A valine on a strand near the end of the target chain offers a binder both a greasy side chain and a backbone open to hydrogen bonding. The target is a nucleotidyltransferase domain-containing protein from Eubacteriales, and the binder is a nanobody. Every structure and binding effect here is computed, not measured.

Target: MHSNKLVGDGKLDPLLEELKNELQKVYGSHLRSIILFGSYARGDYDPESDIDIMVLVDLDDAGQRQFSNALVEKVADIFIKYGVLISVIDSNYKDFNSRASYVPFYKNVIREGVVVYAV

Starting nanobody: QVQLQESGGGLVQAGGSLRLSCTASGRTLGVVLYGWFRQAPGKEREFVATVNLLLRTTDYADSVKGRFTISRDNAKNTVYLQMNSLKPEDTAVYYCAASRRILTIGDGEFSYWGQGTQVTVSS

This is the structural model for those sequences.
Amino acid sequence: MHSNKLVGDGKLDPLLEELKNELQKVYGSHLRSIILFGSYARGDYDPESDIDIMVLVDLDDAGQRQFSNALVEKVADIFIKYGVLISVIDSNYKDFNSRASYVPFYKNVIREGVVVYAV
Amino acid sequence: QVQLQESGGGLVQAGGSLRLSCTASGRTLGVVLYGWFRQAPGKEREFVATVNLLLRTTDYADSVKGRFTISRDNAKNTVYLQMNSLKPEDTAVYYCAASRRILTIGDGEFSYWGQGTQVTVSS
Repeated sequence: MHSNKLVGDGKLDPLLEELKNELQKVYGSHLRSIILFGSYARGDYDPESDIDIMVLVDLDDAGQRQFSNALVEKVADIFIKYGVLISVIDSNYKDFNSRASYVPFYKNVIREGVVVYAV
Repeated sequence: QVQLQESGGGLVQAGGSLRLSCTASGRTLGVVLYGWFRQAPGKEREFVATVNLLLRTTDYADSVKGRFTISRDNAKNTVYLQMNSLKPEDTAVYYCAASRRILTIGDGEFSYWGQGTQVTVSS
């Protein structure tokens, strides 16, 4: 099967591409991964579903807080443009990888996640 | 958007070794799961091995454990399958596959596939 699509039937691809570009502007070289999870990753979303995004960054808690306002602004801009809410959770990539086997939330992200970007 | 190219197949005597390569090109940032599958004539395609670049894990079919090793060269965007102690029953077309999913069950969730490379093990 050949596909030029990031996820599913490709309807979400323009939004995900824009999100990726905006998150790269926010975090620069600290951005490690963008993972779609939840109903959109599973394919069982409805019109009222949020798009669930985990962002893995090379930043500790203090560093993450430094970028919080910029993150919120970019997510809001996408909501205005596309009409769908994005639920974004950022996390340190080393913490994610080291806790993935026993934190239930991280296990869910791993089980259902579709990686939009990774370095 | 992602192309996979296999190489390294061929004819080898039983007990010999081969190394298969799978080079990925295109929009590869986010393609984190790579696998090898194989299909012998008249049989269904079967799982051989996977490497997960996000989780840094590997997995193998029972029939190849201890004989085959999957590995990754990030600089070359290439995944390898080192096949040692080859048996006639390893004869098959070997396919490289890749996915943006972090986990898959079977081959159904792999989005990108190579054309395959023939491995023939003679007795």

That valine is target V115. Numbering runs sequentially along each chain, following no antibody scheme. Each mutant is made from the parent sequence, the best nanobody so far.

Can the R100I/Y112L mutant out-bind the parent sequence? In the binder's CDR3 loop, R100 rests against target L6 and pairs backbones with V115, while Y112 grazes target S3 and K5. No, it is predicted to fall far short. No reliable binding mode emerges, and either mutation could be responsible.

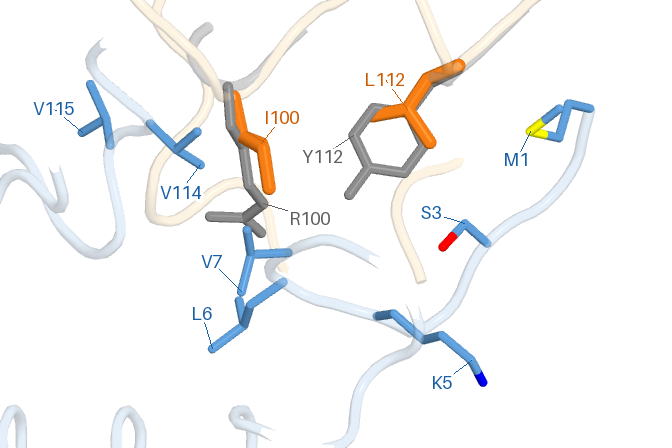
R100I and Y112L overlaid on the parent pose near target S3, K5, L6 and V115, with old side chains gray, new ones orange and target residues blue. These views use one predicted model apiece and draw its polar contacts as dashes; the text follows the consensus of the predictions, so the two can differ.

Does Y112R alone, replacing the tyrosine that brushes target S3 and K5, make the binder stickier? No, it is modelled as less sticky. Its placement becomes uncertain, which such faint contacts do not explain.

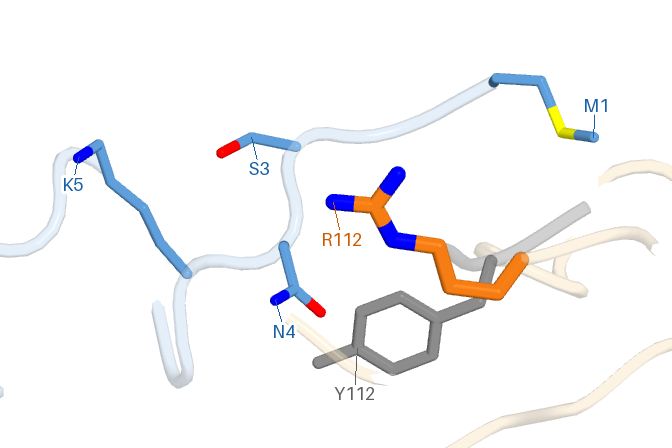
Y112R near target S3, N4 and K5.

Could you say whether the binder attaches better after R101G? In CDR3, R101 hydrogen-bonds to the backbone of target A41 and E112 and leans on V114. No, predicted attachment is far weaker. The mutant finds no dependable pose, perhaps because glycine gives up those contacts and loosens the loop.

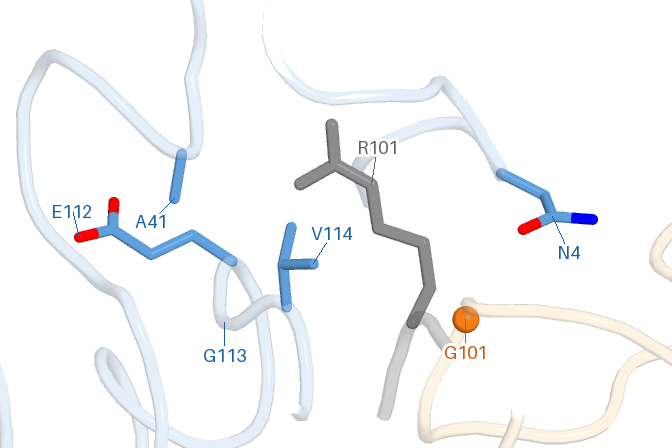
R101G near target A41, E112 and V114.

Can V31P, I102T, G108D and S111D together out-bind the parent sequence? Only I102 of CDR3 has steady contacts, nestling among target I35, I110, G113 and V115 and pairing backbones with G113. No, the prediction falls far short. No clear complex forms in the model. Polar threonine may suit this hydrophobic patch poorly, though the other mutations could contribute.

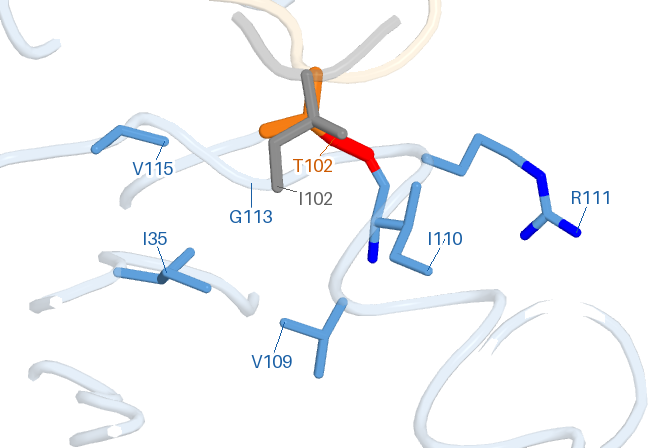
I102T near target I35, I110, G113 and V115.

Do L29E and R100E make the binder stickier? L29 in CDR1 lies against target Y117, and R100 meets target L6 and V115. Yes, it is predicted to be stickier, and both mutations are kept. E29 still touches Y117 and adds a salt bridge to target K20 and a backbone hydrogen bond with A118, despite the target's acidic E17 nearby. E100 keeps the arginine's contacts. The new bonds plausibly help, but neither mutation is tested alone.

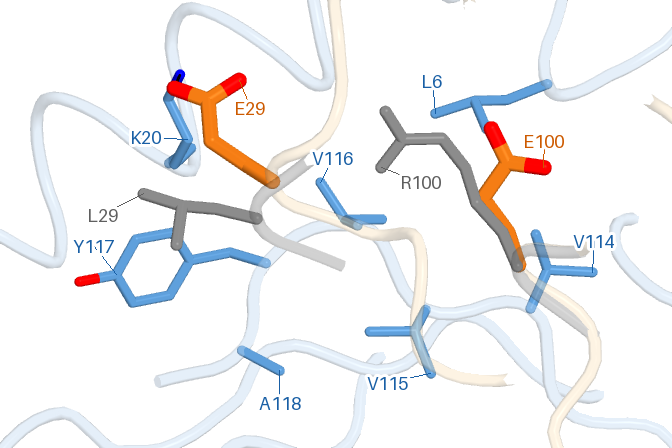
L29E and R100E near target L6, K20, V115, Y117 and A118.

Does the binder attach better after L54I and I102T? L54 in CDR2 skims target S33, I35, N97 and V115, while I102 fills the hydrophobic patch. No, it is expected to attach far less well. Its position is unresolved. This second setback with threonine suggests that position 102 needs a nonpolar side chain, although L54I may also matter.

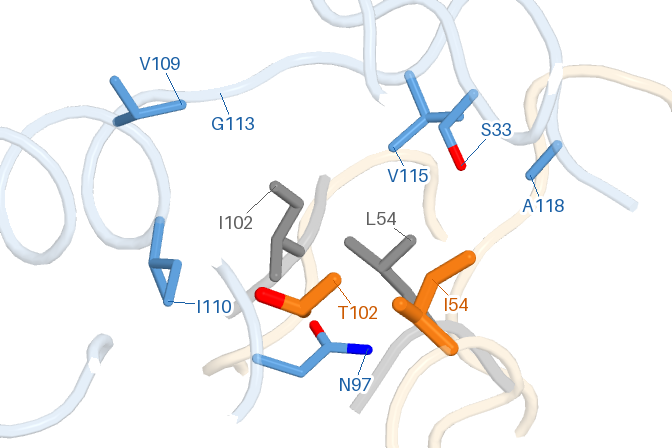
L54I and I102T overlaid on the parent pose near target S33, N97, I110 and V115.

Can T104A, at a CDR3 position with no steady target contact, out-bind the parent sequence? Yes, the prediction says it can, and it is carried forward. Alanine makes no steady contact either, so contacts leave the gain unexplained.

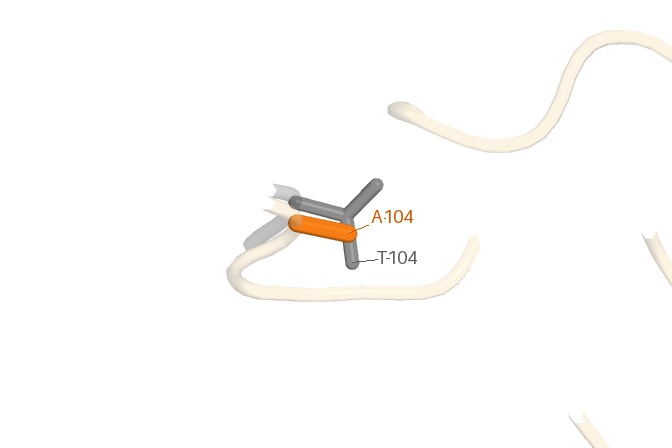
T104A, with no target residue close enough to draw.

Does F110Y, at another CDR3 position lacking steady contact, make the binder stickier? No, it is modelled as about equally sticky, so the parent sequence stands. The added hydroxyl seems to find no partner on the target.

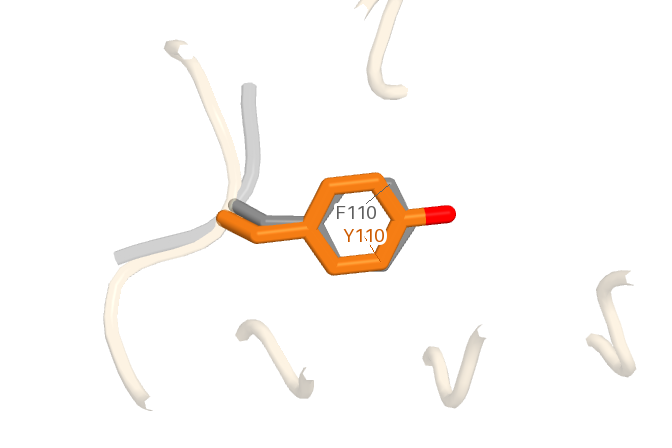
F110Y, with no target residue in range.

Could you say whether E29V, G30V, R101S and L103E improve attachment? E29 bonds with target K20 and A118, and G30 grazes target V115 to Y117. R101 holds target A41, E112 and V114, and L103 of CDR3 covers target I110. No, computed attachment is far poorer. No convincing pose remains. Losing the salt bridge, shortening the arginine and putting charge against a hydrophobic residue could each hurt.

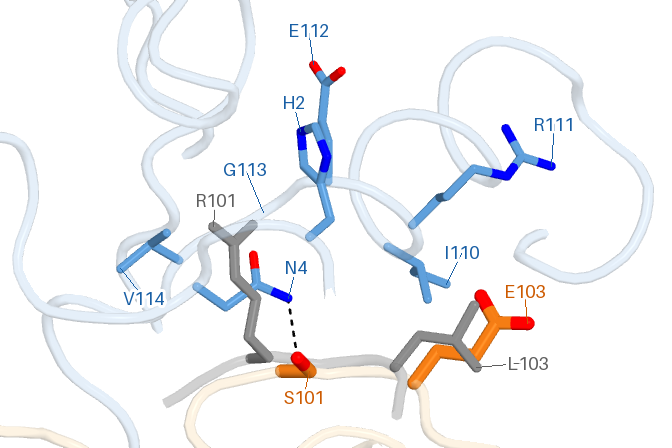
R101S and L103E near target I110, E112 and V114.

Can the R56E/S99T mutant out-bind the parent sequence? R56 in CDR2 sits near the like-charged target R32, while S99 in CDR3 has no steady contact. Yes, it is predicted to, and both mutations stay. E56 and the backbone of binder L54 now hydrogen-bond to target Y93, although R101 slips off target V114. Relieved repulsion and the new bonds are likely reasons, but T99, still without steady contact, may contribute.

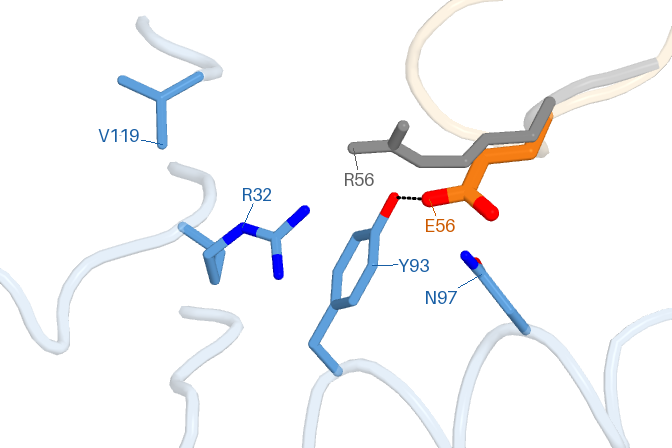
R56E near target R32, Y93 and N97.

Do E29S, T99S, E100R and I102G make the binder stickier? E29 engages target K20, Y117 and A118, T99 has no steady partner, E100 meets target L6 and V115, and I102 occupies the hydrophobic patch. No, it is predicted to be far less sticky. The model cannot place it reliably. Emptying the patch and losing the salt bridge are plausible causes.

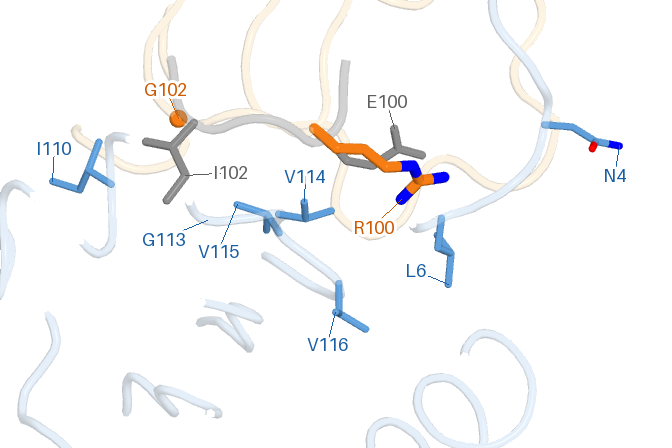
E100R and I102G near target L6, I110, G113 and V115.

Does the binder attach better after G30W and S111T? G30 in CDR1 lightly touches target V115, V116 and Y117, while S111 in CDR3 has no lasting contact. No, modelled attachment is far weaker. W30 presses on target D13 and V116 and hydrogen-bonds to the V116 backbone, and T111 gains nothing. However, E56 loses its bond to target Y93, and I102 leaves target V115. The bulky ring may gain local contacts by disturbing the wider fit.

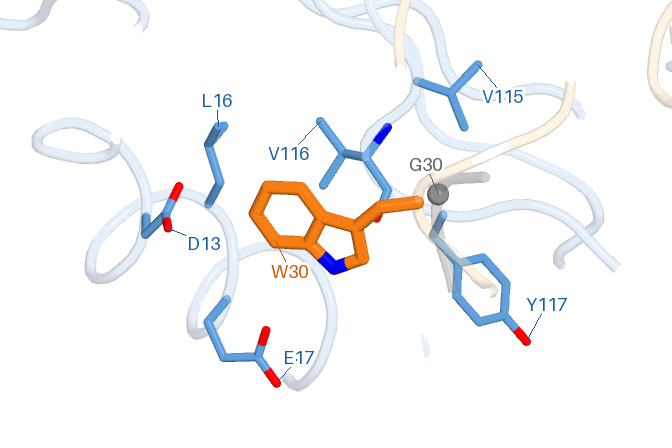
G30W near target D13, V115 and V116.

Can G106S, at a CDR3 glycine without steady target contact, out-bind the parent sequence? No, it ties in the prediction and is set aside. Serine also lacks a target partner, which fits the tie.

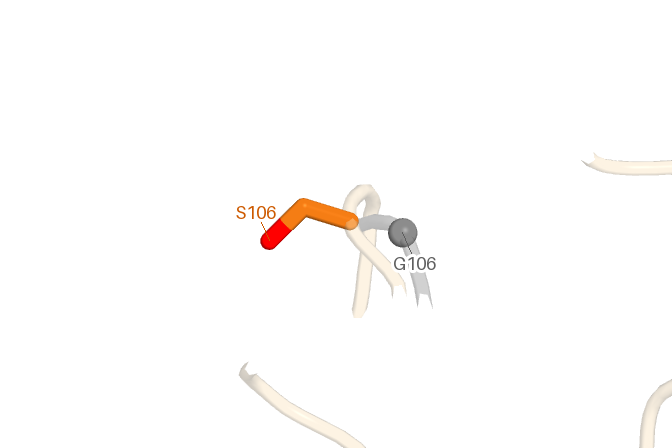
G106S, with no target residue near enough to show.

Do I102M, I105P, G106S and F110Y make the binder stickier? Of these CDR3 residues, only I102 steadily touches the target, at I35, I110, G113 and V115. Yes, it is computed to be stickier, and all four are kept. M102 retains that packing and reaches target V109, while L54 settles against target I35, Y93 and V115. The backbone bond to G113 disappears, as does a salt bridge from binder R27 to target E17. Since G106S and F110Y each tie alone, flexible methionine filling the patch or proline stiffening the loop seems the likelier cause.

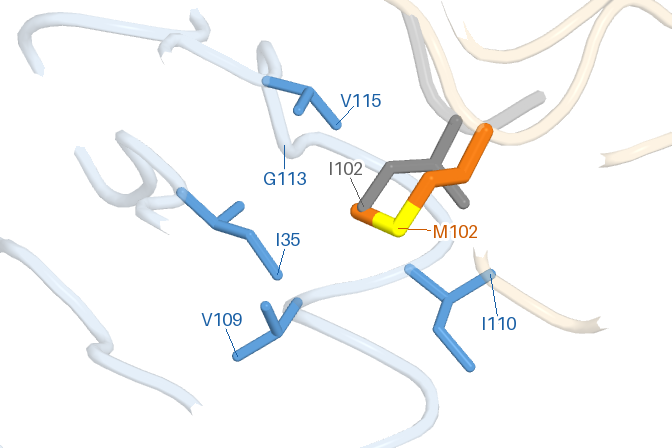
I102M near target I35, V109, I110 and V115.

Could you say whether G30Y, E100R, R101G and L103Y improve attachment? G30 skims target V115 to Y117, E100 meets target L6 and V115, R101 holds target E112 and V114, and L103 covers target I110 and R111. No, the binder is expected to attach less well. The pose shifts: Y30 and G101 make only glancing contact, R100 trades target L6 for V114 while still bonding to V115, and Y103 keeps the leucine's partners. Binder R27 regains target E17, but E29 and L54 lose packing against target K20 and I35, respectively. Removing R101 may again be costly, though it is not isolated here.

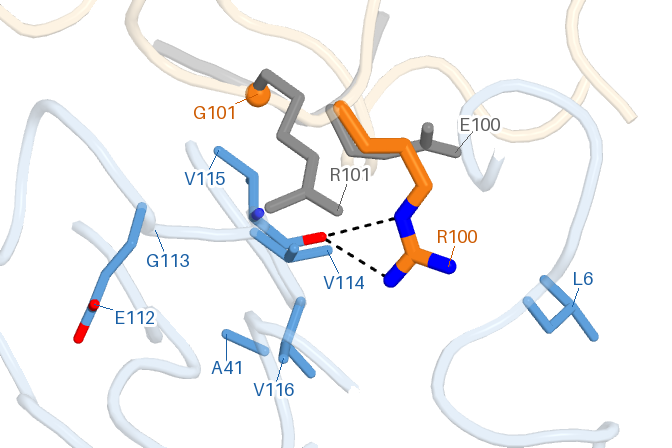
E100R and R101G near target L6, E112, V114 and V115.

The best design carries L29E, R56E, S99T, R100E, I102M, T104A, I105P, G106S and F110Y, and is predicted to bind far better than the starting nanobody.

Final nanobody: QVQLQESGGGLVQAGGSLRLSCTASGRTEGVVLYGWFRQAPGKEREFVATVNLLLETTDYADSVKGRFTISRDNAKNTVYLQMNSLKPEDTAVYYCAATERMLAPSDGEYSYWGQGTQVTVSS

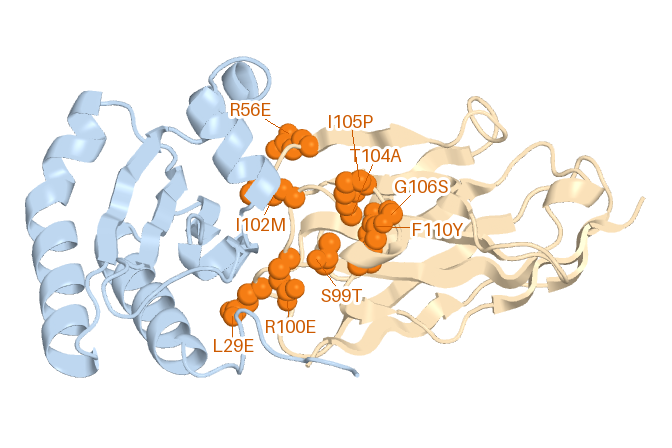
The final complex, with the target pale blue, the binder pale orange and side chains that differ from the start as orange spheres.

The predictions favor a binder whose CDR3 lies along the target strand around V115. Binder position 100 pairs backbones there with either arginine or glutamate, and arginine at 101 reaches the target's E112 backbone. A sizeable nonpolar side chain at 102, methionine or isoleucine, fills the patch around target I35 and I110, flanked by binder leucines 54, 55 and 103. At the edges, the favored designs have glutamate at 29, facing target K20, and at 56, near target Y93 and R32.

The predictions argue against glycine at 101 and arginine at 112. Combined mutants also caution against threonine or glycine at 102 and against enlarging G30, where extra contacts can accompany a poorer overall fit.